The starting design is a nanobody (VHH) modelled against a RES domain-containing protein from Alphaproteobacteria.

Target sequence: MTAASSGGITPPTVPPPPSPLSCNLHTLTKSTVIHRIHDKRFGAIDFNPGFGNTRFAPFRVGGKFVPTAYAATSLECAIYETLYHDIEPAALFKSVYWTDLAKLVYSTVEVARDIDVAKLFTADLLKWHMVRGQLIDTPKSCYPQTQLWSPAIHGSGPTVGGMVWTSNKYDEDRAMLLFGDRVAIGDLNPLSSVDIISDPTTLQLVTDLAARSGIDIIKP

Starting nanobody: QVKLQESGGGLVQPGGSLRLSCASSVPFTRRMDLGWYRQAPGKQRELVAGISVRGITKYADSVKGRFTISRDDAKNTVFLQMNSLTTEDTAVYYCNAQVHDGFDYSAYWGQGTQVTVSS

A model of the two together, with the target as the first chain:
């Protein structure tokens, strides 16, 4: 790569995935409860058919989008991976808006069978000569490059149902992505769904975490 | 998208006053937080003052009691009144807007206006 002499700060380099990619696997065991925060237009077990722009989605295999679903191992992690994901640490004021919260649903979902997912933990990245800063902890500007890892992981084995990592935004817990062409309708059982602003327990936690991080929730 | 233009900088004697203005190309919204930053030669850009959509203000310790930030949403303008200026206030002053769209936000910066405090 030719280094530009622009005098600016060079963005992190995301290496392309090896081909073929060899992944270590984690099993999401039957009965594991996973946590999702999603737009109320979608149900608890609906997969995103290709909308948006995230670290690992959308992506294509064979010219077609692979449907995806993000989840977390706790509600706290789900909150930081969605509501508070893009809060800039150096921002003058850290704010989220009530009218945006009003569009969101918190769902719990039970895994109905063992599902294997690729590990993207620090130890697993070392296998690929990488550190977290090159894939998991990158800014959004790197998403075109980080998204190339998704089809490589998908293609690493016919039963690989997704990927799991230590959350970049809530490093006390894990985030995951599930592949909708590997995880069938019967593989996930919805347990509960609540509108975030209408459920007192969920709203209290959102509010408490906002206070923890110095985030103001702006009401109309 | 958002274009910010500062004005009101210049040369002033110690103890003097200046009023900086920053006009926006688009209306200020209920999702914009506004601020003034400054950068002296050889130093990192630092916050001077900020004002939220709710009117909550923040000030750097070095300017508290001397500087006042205000916003006039009808005129799409944010102001910085600077009183009791000292040579340590010499810097380029930048207007900043932090604009929220859903759970994302973007920061926009003006071109800067020079403030020089010198005898």
């Amino acid at each position: 790569m030719t280094a530009a002499s622009s005098g600016g700060i060079t963005p992190p380099t995301v290496p392309p995935p090896p081909s073929p990619l060899s992944c270590n696997l984690h099993t999401l065991t039957k009965s594991t409860v996973i946590h999702r925060i999603h737009d109320k237009r979608f149900g608890a077990i609906d997969f995103n058919p290709g909308f948006g722009n995230t670290r690992f989605a959308p992506f294509r295999v064979g010219g077609k989008f692979v449907p995806t679903a993000y989840a977390a191992t706790s509600l706290e992690c789900a909150i930081y991976e969605t509501l508070y994901h893009d809060i800039e640490p150096a921002a003058l004021f850290k704010s989220v808006y009530w009218t945006d919260l009003a569009k969101l649903v918190y769902s719990t979902v039970e895994v109905a069978r063992d599902i294997d997912v690729a590990k993207l933990f620090t130890a697993d990245l070392l296998k690929w000569h990488m550190v977290r800063g090159q894939l998991i902890d990158t800014p959004k500007s790197c998403y075109p490059q980080t998204q190339l890892w998704s089809p490589a992981i998908h293609g690493s084995g016919p039963t690989v149902g997704g990927m799991v990592w230590t959350s970049n935004k809530y490093d006390e817990d894990r985030a995951m992505l599930l592949f909708g062409d590997r995880v069938a309708i019967g593989d996930l059982n919805p347990l509960s769904s609540v509108d975030i602003i209408s459920d007192p327990t969920t709203l209290q936690l959102v509010t408490d975490l906002a206070a923890r991080s110095g985030i103001d929730i702006i009401k109309p | 998208q958002v274009k910010l233009q500062e004005s009101g900088g210049g040369l002033v004697q110690p103890g003097g006053s200046l009023r900086l203005s920053c006009a926006s190309s688009v209306p200020f919204t209920r999702r914009m937080d506004l601020g003034w930053y400054r950068q002296a030669p050889g130093k990192q850009r630092e916050l001077v003052a900020g004002i939220s959509v709710r009117g909550i203000t923040k000030y750097a310790d070095s300017v508290k009691g001397r500087f006042t930030i205000s916003r006039d949403d009808a005129k799409n303008t944010v102001f910085l009144q600077m009183n009791s200026l000292t040579t340590e206030d010499t810097a380029v002053y930048y207007c900043n807007a932090q604009v929220h769209d859903g759970f994302d936000y973007s920061a926009y910066w003006g071109q800067g206006t020079q403030v020089t405090v010198s005898s």

The binder's CDR1 sets R31 against target Y97, T99 and D100, while CDR2 reaches target F93 and D216. CDR3 places F103 among target L83, V96, L101 and L104, and Y105 along an acidic target loop.

All structures and binding changes here are computed, not measured. Numbering is sequential along each chain, and residues are the binder's unless marked as the target's. Each candidate is made from and compared with the reference, the best design so far.

## Candidate 1

L34 grazes target L92, and Y105 rests on target D86, E88 and A91. How would affinity compare after L34M+Y105F?

Result: Predicted affinity is roughly unchanged, so the reference stays. F105 still meets target E88 and A91, suggesting that the hydroxyl is dispensable.

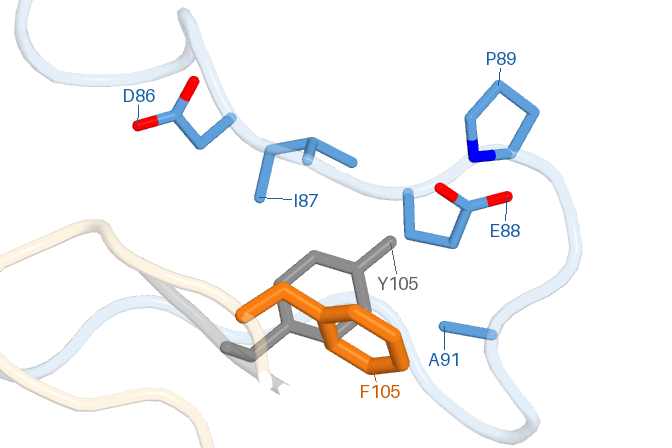
Y105F beside target D86, E88 and A91, with the old side chain gray, the new one orange and target residues blue. The close-ups each come from a single predicted structure, whose polar contacts are dashed; the description keeps to bonds found in a majority of the models.

## Candidate 2

R31 hydrogen-bonds to target T99 and pairs with target D100, while V53 brushes target Y97. Does R31F+V53P improve recognition?

Result: No, predicted recognition is far worse. No reliable pose emerges, possibly because phenylalanine cannot replace arginine's polar bonds.

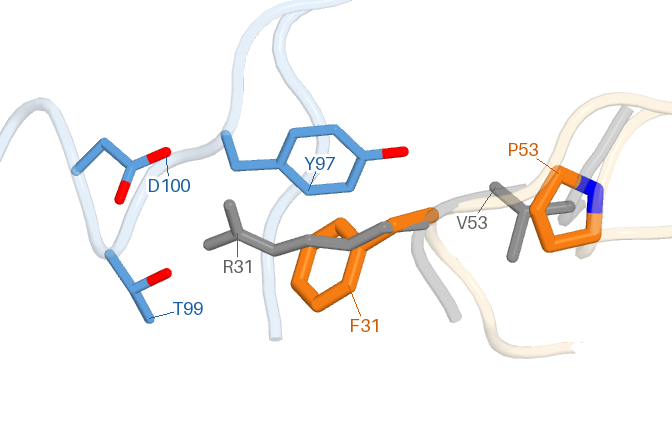
R31F+V53P overlaid on the reference pose near target Y97, T99 and D100.

## Candidate 3

R31 pairs with target D100, F103 fills the hydrophobic patch around target L83, and Y105 lines the acidic loop. What does R31K+F103I+Y105F do to binding?

Result: It greatly impairs predicted binding. The binder shifts, K31 holds no steady contact, and I103 leaves the patch. Keeping charge and hydrophobicity seems insufficient when shapes change.

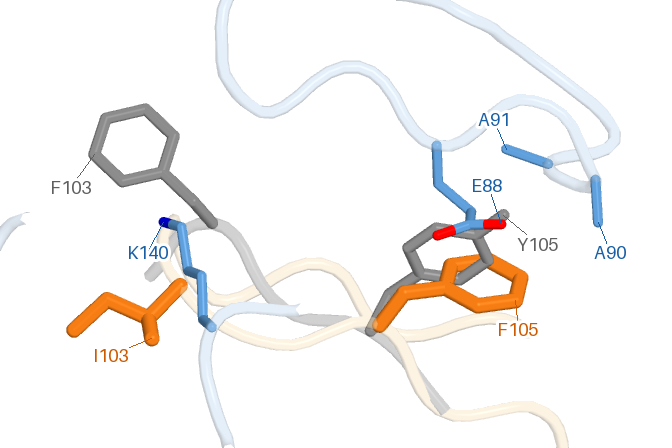
F103I+Y105F near target E88, A91 and K140, with the old binder overlaid on the new pose.

## Candidate 4

R31 forms a salt bridge with target D100, and Y105 touches target E88. How would affinity compare with R31D+Y105F?

Result: Predicted affinity is much lower, with no dependable pose. Since candidate 1 tolerates Y105F, repulsion between D31 and target D100 is the likelier cause.

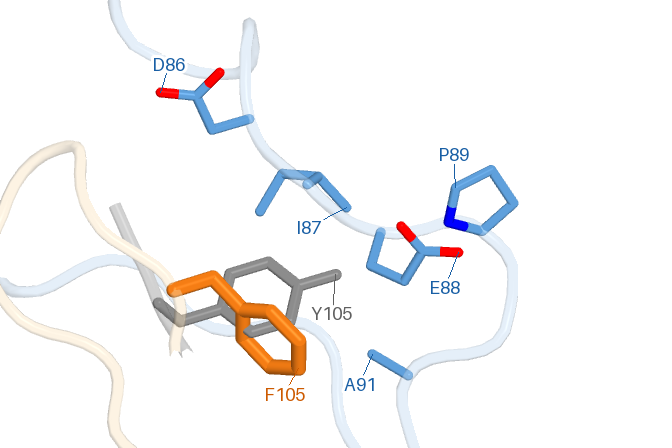
Y105F overlaid on the reference pose near target D86, E88 and A91.

## Candidate 5

R31 lies against target Y97, and F103 against target L83 and V96. Is recognition better with R31I+F103K?

Result: No, modelled recognition worsens sharply, and the binder's placement is uncertain. Losing a salt bridge and putting charge into a hydrophobic patch may both hurt.

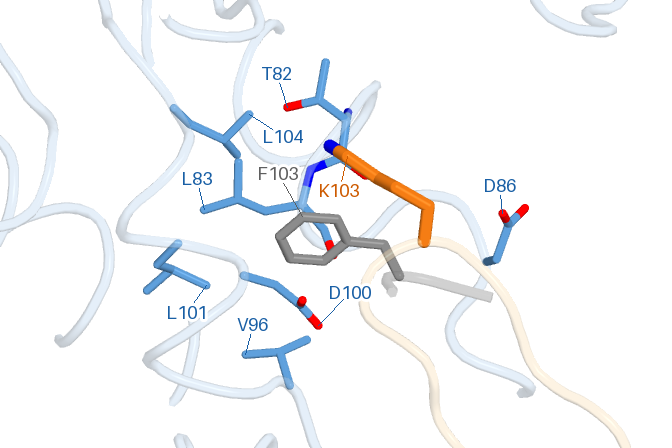
F103K overlaid on the reference pose among target L83, V96, L101 and L104.

## Candidate 6

V53 skims target Y97, and F103 occupies the hydrophobic patch. How does V53A+F103E affect binding?

Result: Predicted binding is severely impaired. In a shifted pose, E103 pairs with target K140 but crowds negatively charged target D86, and R31 loses its polar bonds. The new salt bridge apparently cannot compensate.

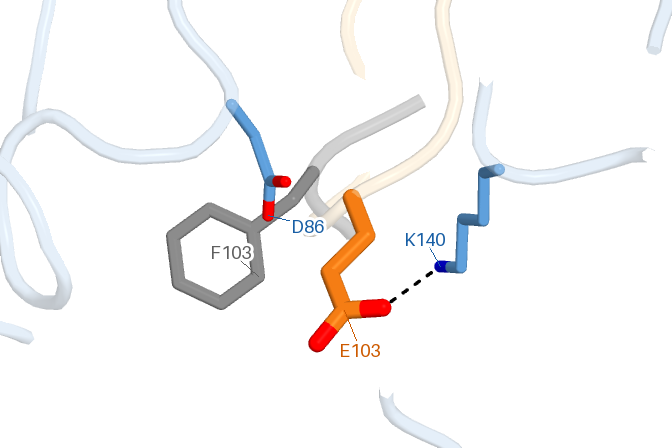
F103E near target D86 and K140, with the old binder overlaid on the new pose.

## Candidate 7

S52 touches target F93, and G102 just reaches target D100. Imagine S52R+G102L: how would affinity compare?

Result: Predicted affinity is higher, making this the reference. R52 hydrogen-bonds to target S95 and takes over R54's salt bridge with target D216. L102 replaces F103 against target L83, and its backbone bonds to target D100. Either longer side chain may help by filling unused space.

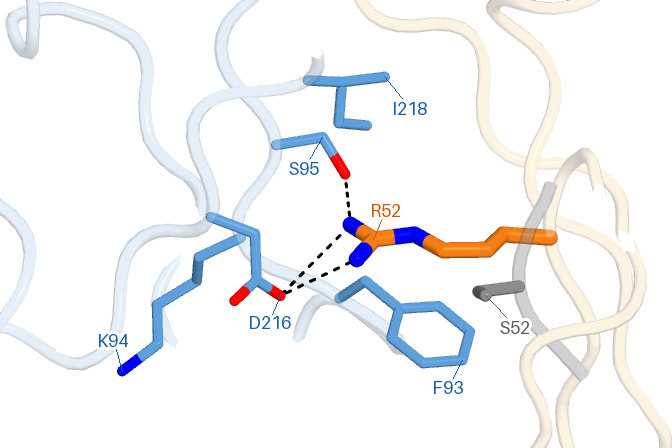
S52R beside target F93, S95, D216 and I218.

## Candidate 8

T29 has no stable target contact, and H100 leans on target S95. Does T29A+H100Q improve recognition?

Result: No, predicted recognition worsens. Q100 bonds to the backbone of target D86 and E88, but L102 and F103 lose backbone hydrogen bonds. T29A might also disturb CDR1, though the contacts establish no cause.

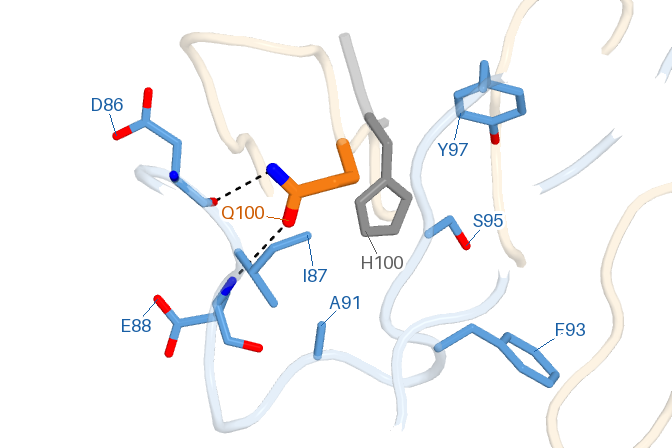
H100Q among target D86, I87, E88 and S95.

## Candidate 9

L34 lightly contacts target L92, and Y105 covers target E88 and A91. What does L34D+Y105F do to binding?

Result: It strongly impairs computed binding, although both positions keep their contacts. Position 34 usually faces a nanobody's core, where a charge could destabilize the fold.

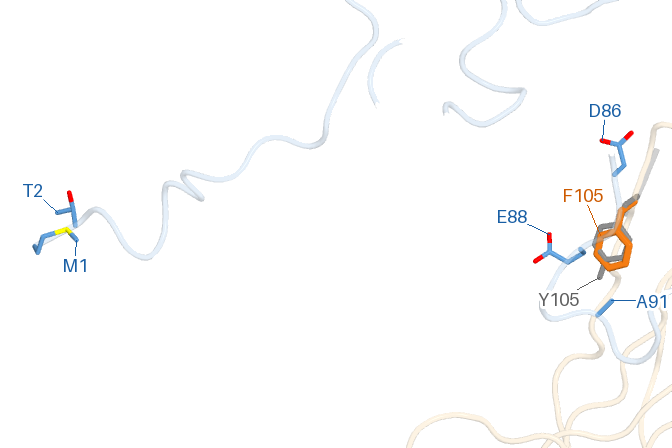
Y105F near target D86, E88 and A91.

## Candidate 10

I51 grazes target F93, while L102 sits against target L83 and D100. Where would I51Q+L102F leave affinity?

Result: Predicted affinity falls far below the reference, without a convincing pose. Phenylalanine may crowd the patch, or glutamine may unsettle the nanobody's own packing.

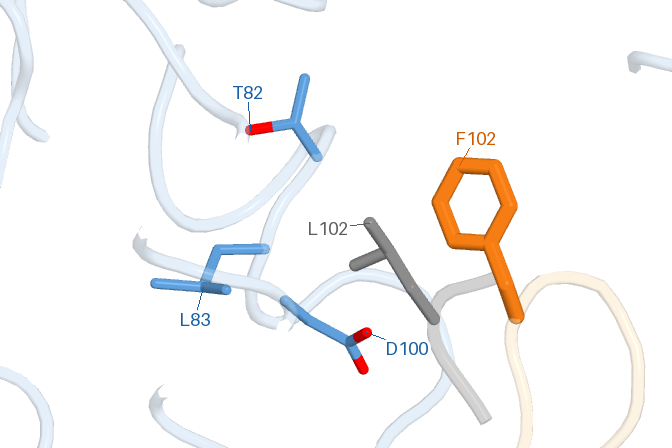
L102F overlaid on the reference pose near target T82, L83 and D100.

## Candidate 11

G35 brushes target L92, and D104's backbone bonds to target D86. Does G35Y+D104E confer better recognition?

Result: No, modelled recognition declines. E104 keeps that bond and Y35 engages target L92 and F93, but Y37's packing and K58's hydrogen bond with target L92 disappear. The added ring may displace its neighbours.

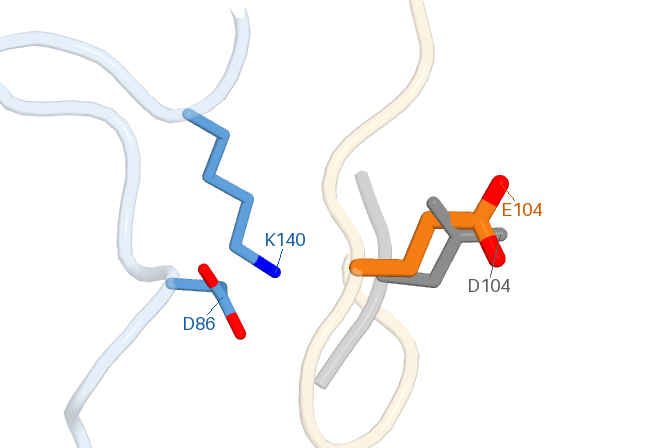
D104E beside target D86 and K140.

## Candidate 12

R52 bonds to target S95 and D216, and K58 to the backbone of target L92. How does R52V+K58V change binding?

Result: Predicted binding is much weaker, and no clear pose forms. Valine's side chain can supply none of these bonds, a plausible explanation.

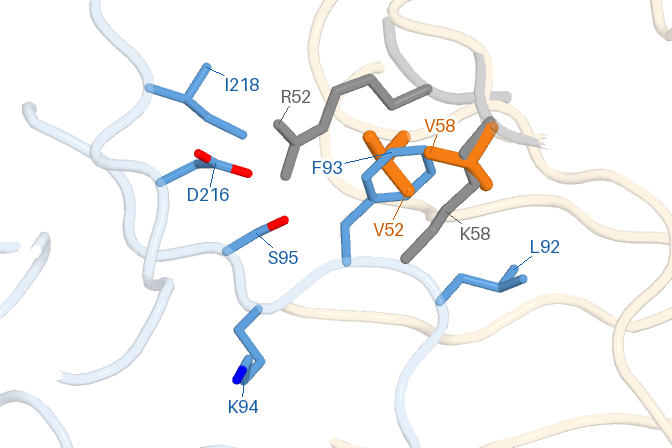
R52V+K58V overlaid on the reference pose near target L92, F93, S95 and D216.

## Candidate 13

N96 skims target L92, H100 meets target S95, and Y105 rests on target E88 and A91. How would affinity compare after N96M+H100Q+Y105A?

Result: Computed affinity is far lower, and the pose is unresolved. Removing the ring at 105 may contribute, but no mutation is isolated.

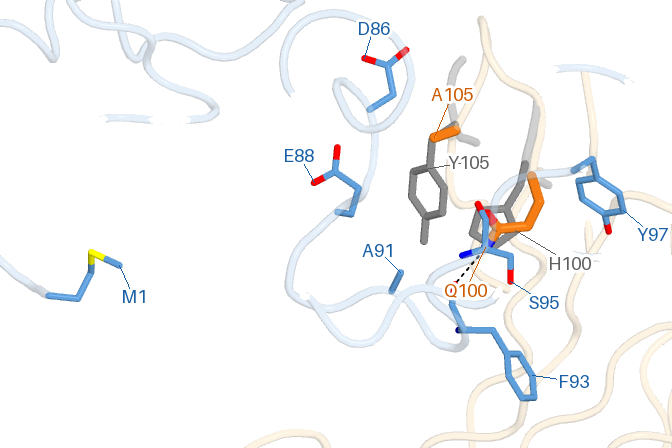
H100Q+Y105A near target E88, A91 and S95.

## Candidate 14

L34 just reaches target L92, H100 touches target S95, and Y105 covers target E88 and A91. Does L34M+H100Q+Y105F improve recognition?

Result: Yes, predicted recognition improves, and this becomes the reference. Q100 bonds to the backbone of target D86 and contacts target I87, while M34 and F105 preserve existing contacts. Given candidates 1 and 8, either the mutations cooperate or T29A masks a benefit of glutamine.

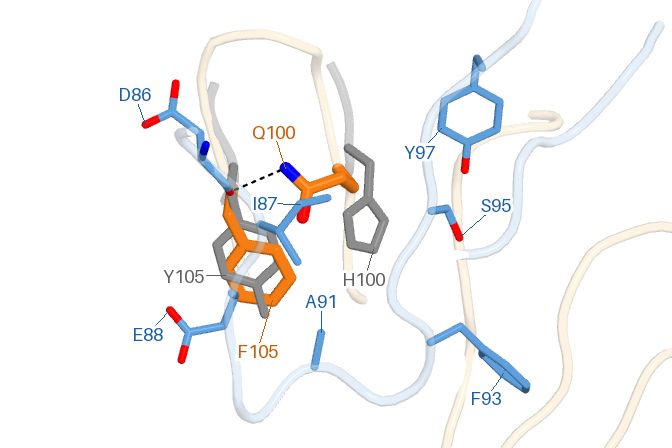
H100Q+Y105F among target D86, I87, E88 and A91.

## Candidate 15

G50 grazes target L92 and F93, and Q100 bonds to the backbone of target D86. What does G50Q+Q100K do to binding?

Result: It greatly weakens predicted binding, leaving no trustworthy pose. Glutamine may not fit glycine's space, or lysine may suit the target loop poorly.

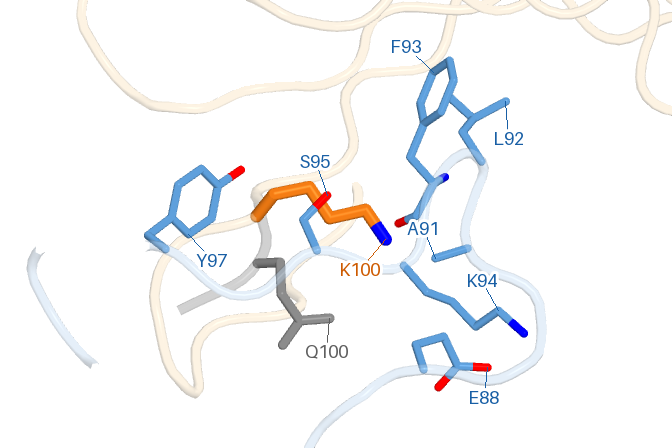
Q100K overlaid on the reference pose near target E88, S95 and Y97.

## Candidate 16

R54 and Q100 bond to the target backbone at P220 and D86 respectively, and F103's backbone bonds to target K140. How would affinity compare with R54G+Q100R+F103W?

Result: Predicted affinity is lower. R100 adds contacts with target S95 and Y97, and W103 with target T82, but G54 loses its hold. That loss, or a floppier CDR2, may outweigh the gains.

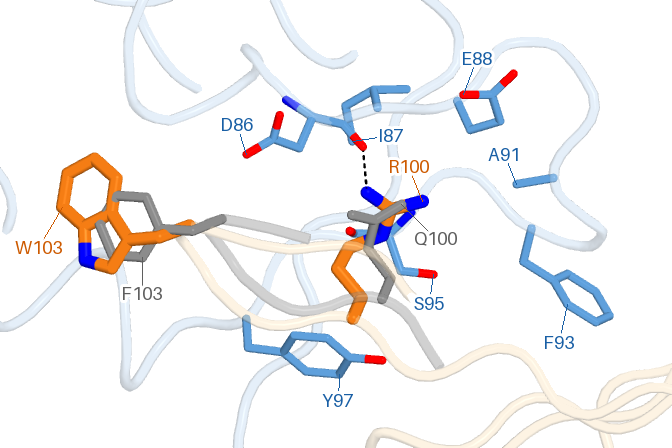
Q100R+F103W with target D86, I87, S95 and Y97.

## Candidate 17

V53 has no lasting target contact, and D104 lightly touches target D86 and K140. Is recognition better with V53P+D104R?

Result: Yes, modelled recognition improves, giving a new reference. P53 makes no steady contact, R104 only brushes target D86, and F103 regains target T82. Contacts explain little, though arginine may relieve charge repulsion or proline may stiffen CDR2. Proline's acceptance here points toward R31F as candidate 2's problem.

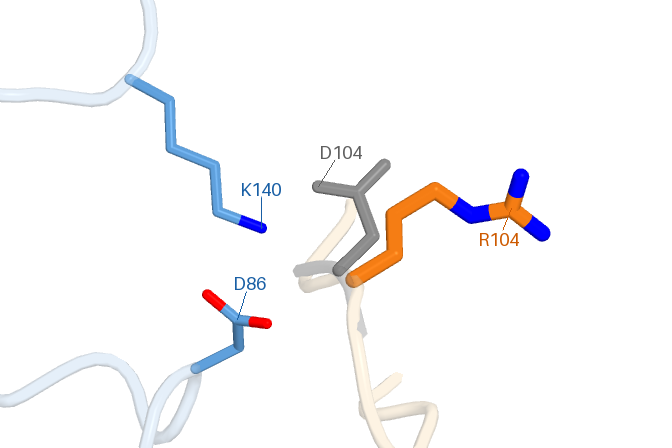
D104R beside target D86 and K140.

## Candidate 18

D33 lies against target F93, and F105 against target E88 and A91. How does D33W+F105H affect binding?

Result: Predicted binding deteriorates greatly, and the binder cannot be placed reliably. Tryptophan may be too bulky, or histidine too polar for this packing.

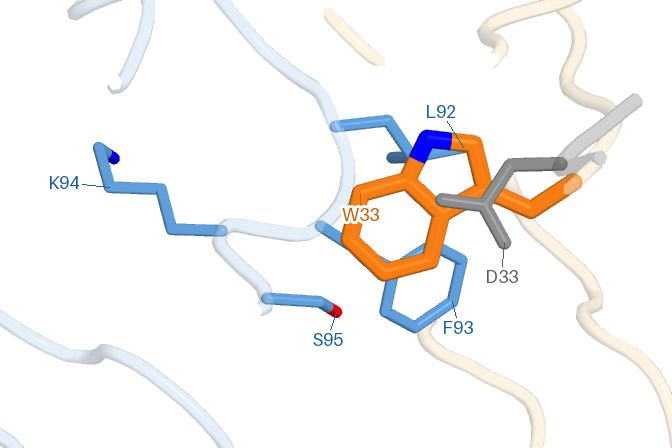
D33W near target L92, F93 and S95.

## The final design

Candidate 17 is the best overall, carrying L34M+S52R+V53P+H100Q+G102L+D104R+Y105F. It is predicted to bind far better than the start, with a confidently modelled interface.

Final sequence: QVKLQESGGGLVQPGGSLRLSCASSVPFTRRMDMGWYRQAPGKQRELVAGIRPRGITKYADSVKGRFTISRDDAKNTVFLQMNSLTTEDTAVYYCNAQVQDLFRFSAYWGQGTQVTVSS

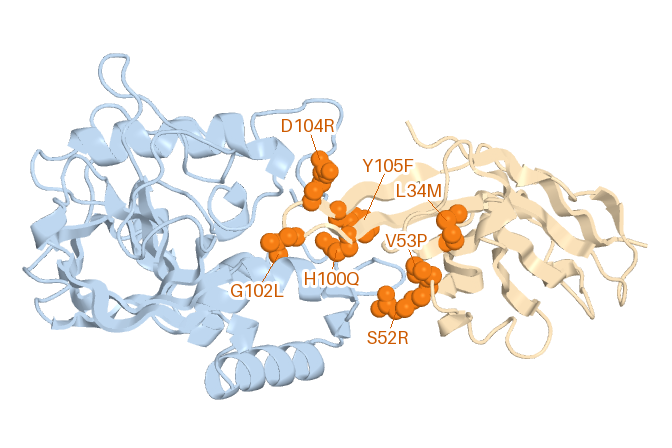
The final complex, with the target pale blue, the binder pale orange and side chains that differ from the start as orange spheres.

## What this target wants

The predictions favor arginines at binder positions 31 and 52, each combining packing and a hydrogen bond with a salt bridge, to target D100 and D216 respectively. Around target L92 and F93, they favor keeping binder D33, Y37, L47, K58 and Q98. In CDR3, they favor glutamine at 100 for the target backbone, leucine at 102 and phenylalanine at 103 for target L83 and T82, and phenylalanine or tyrosine at 105. P53 and R104 are favored as a pair.

Because mutations come in groups, individual preferences remain inferences. The predictions argue against replacing R31, putting charge at 34 or 103, stripping the polar bonds from 52 and 58, and adding bulk at 33, 35 or 50.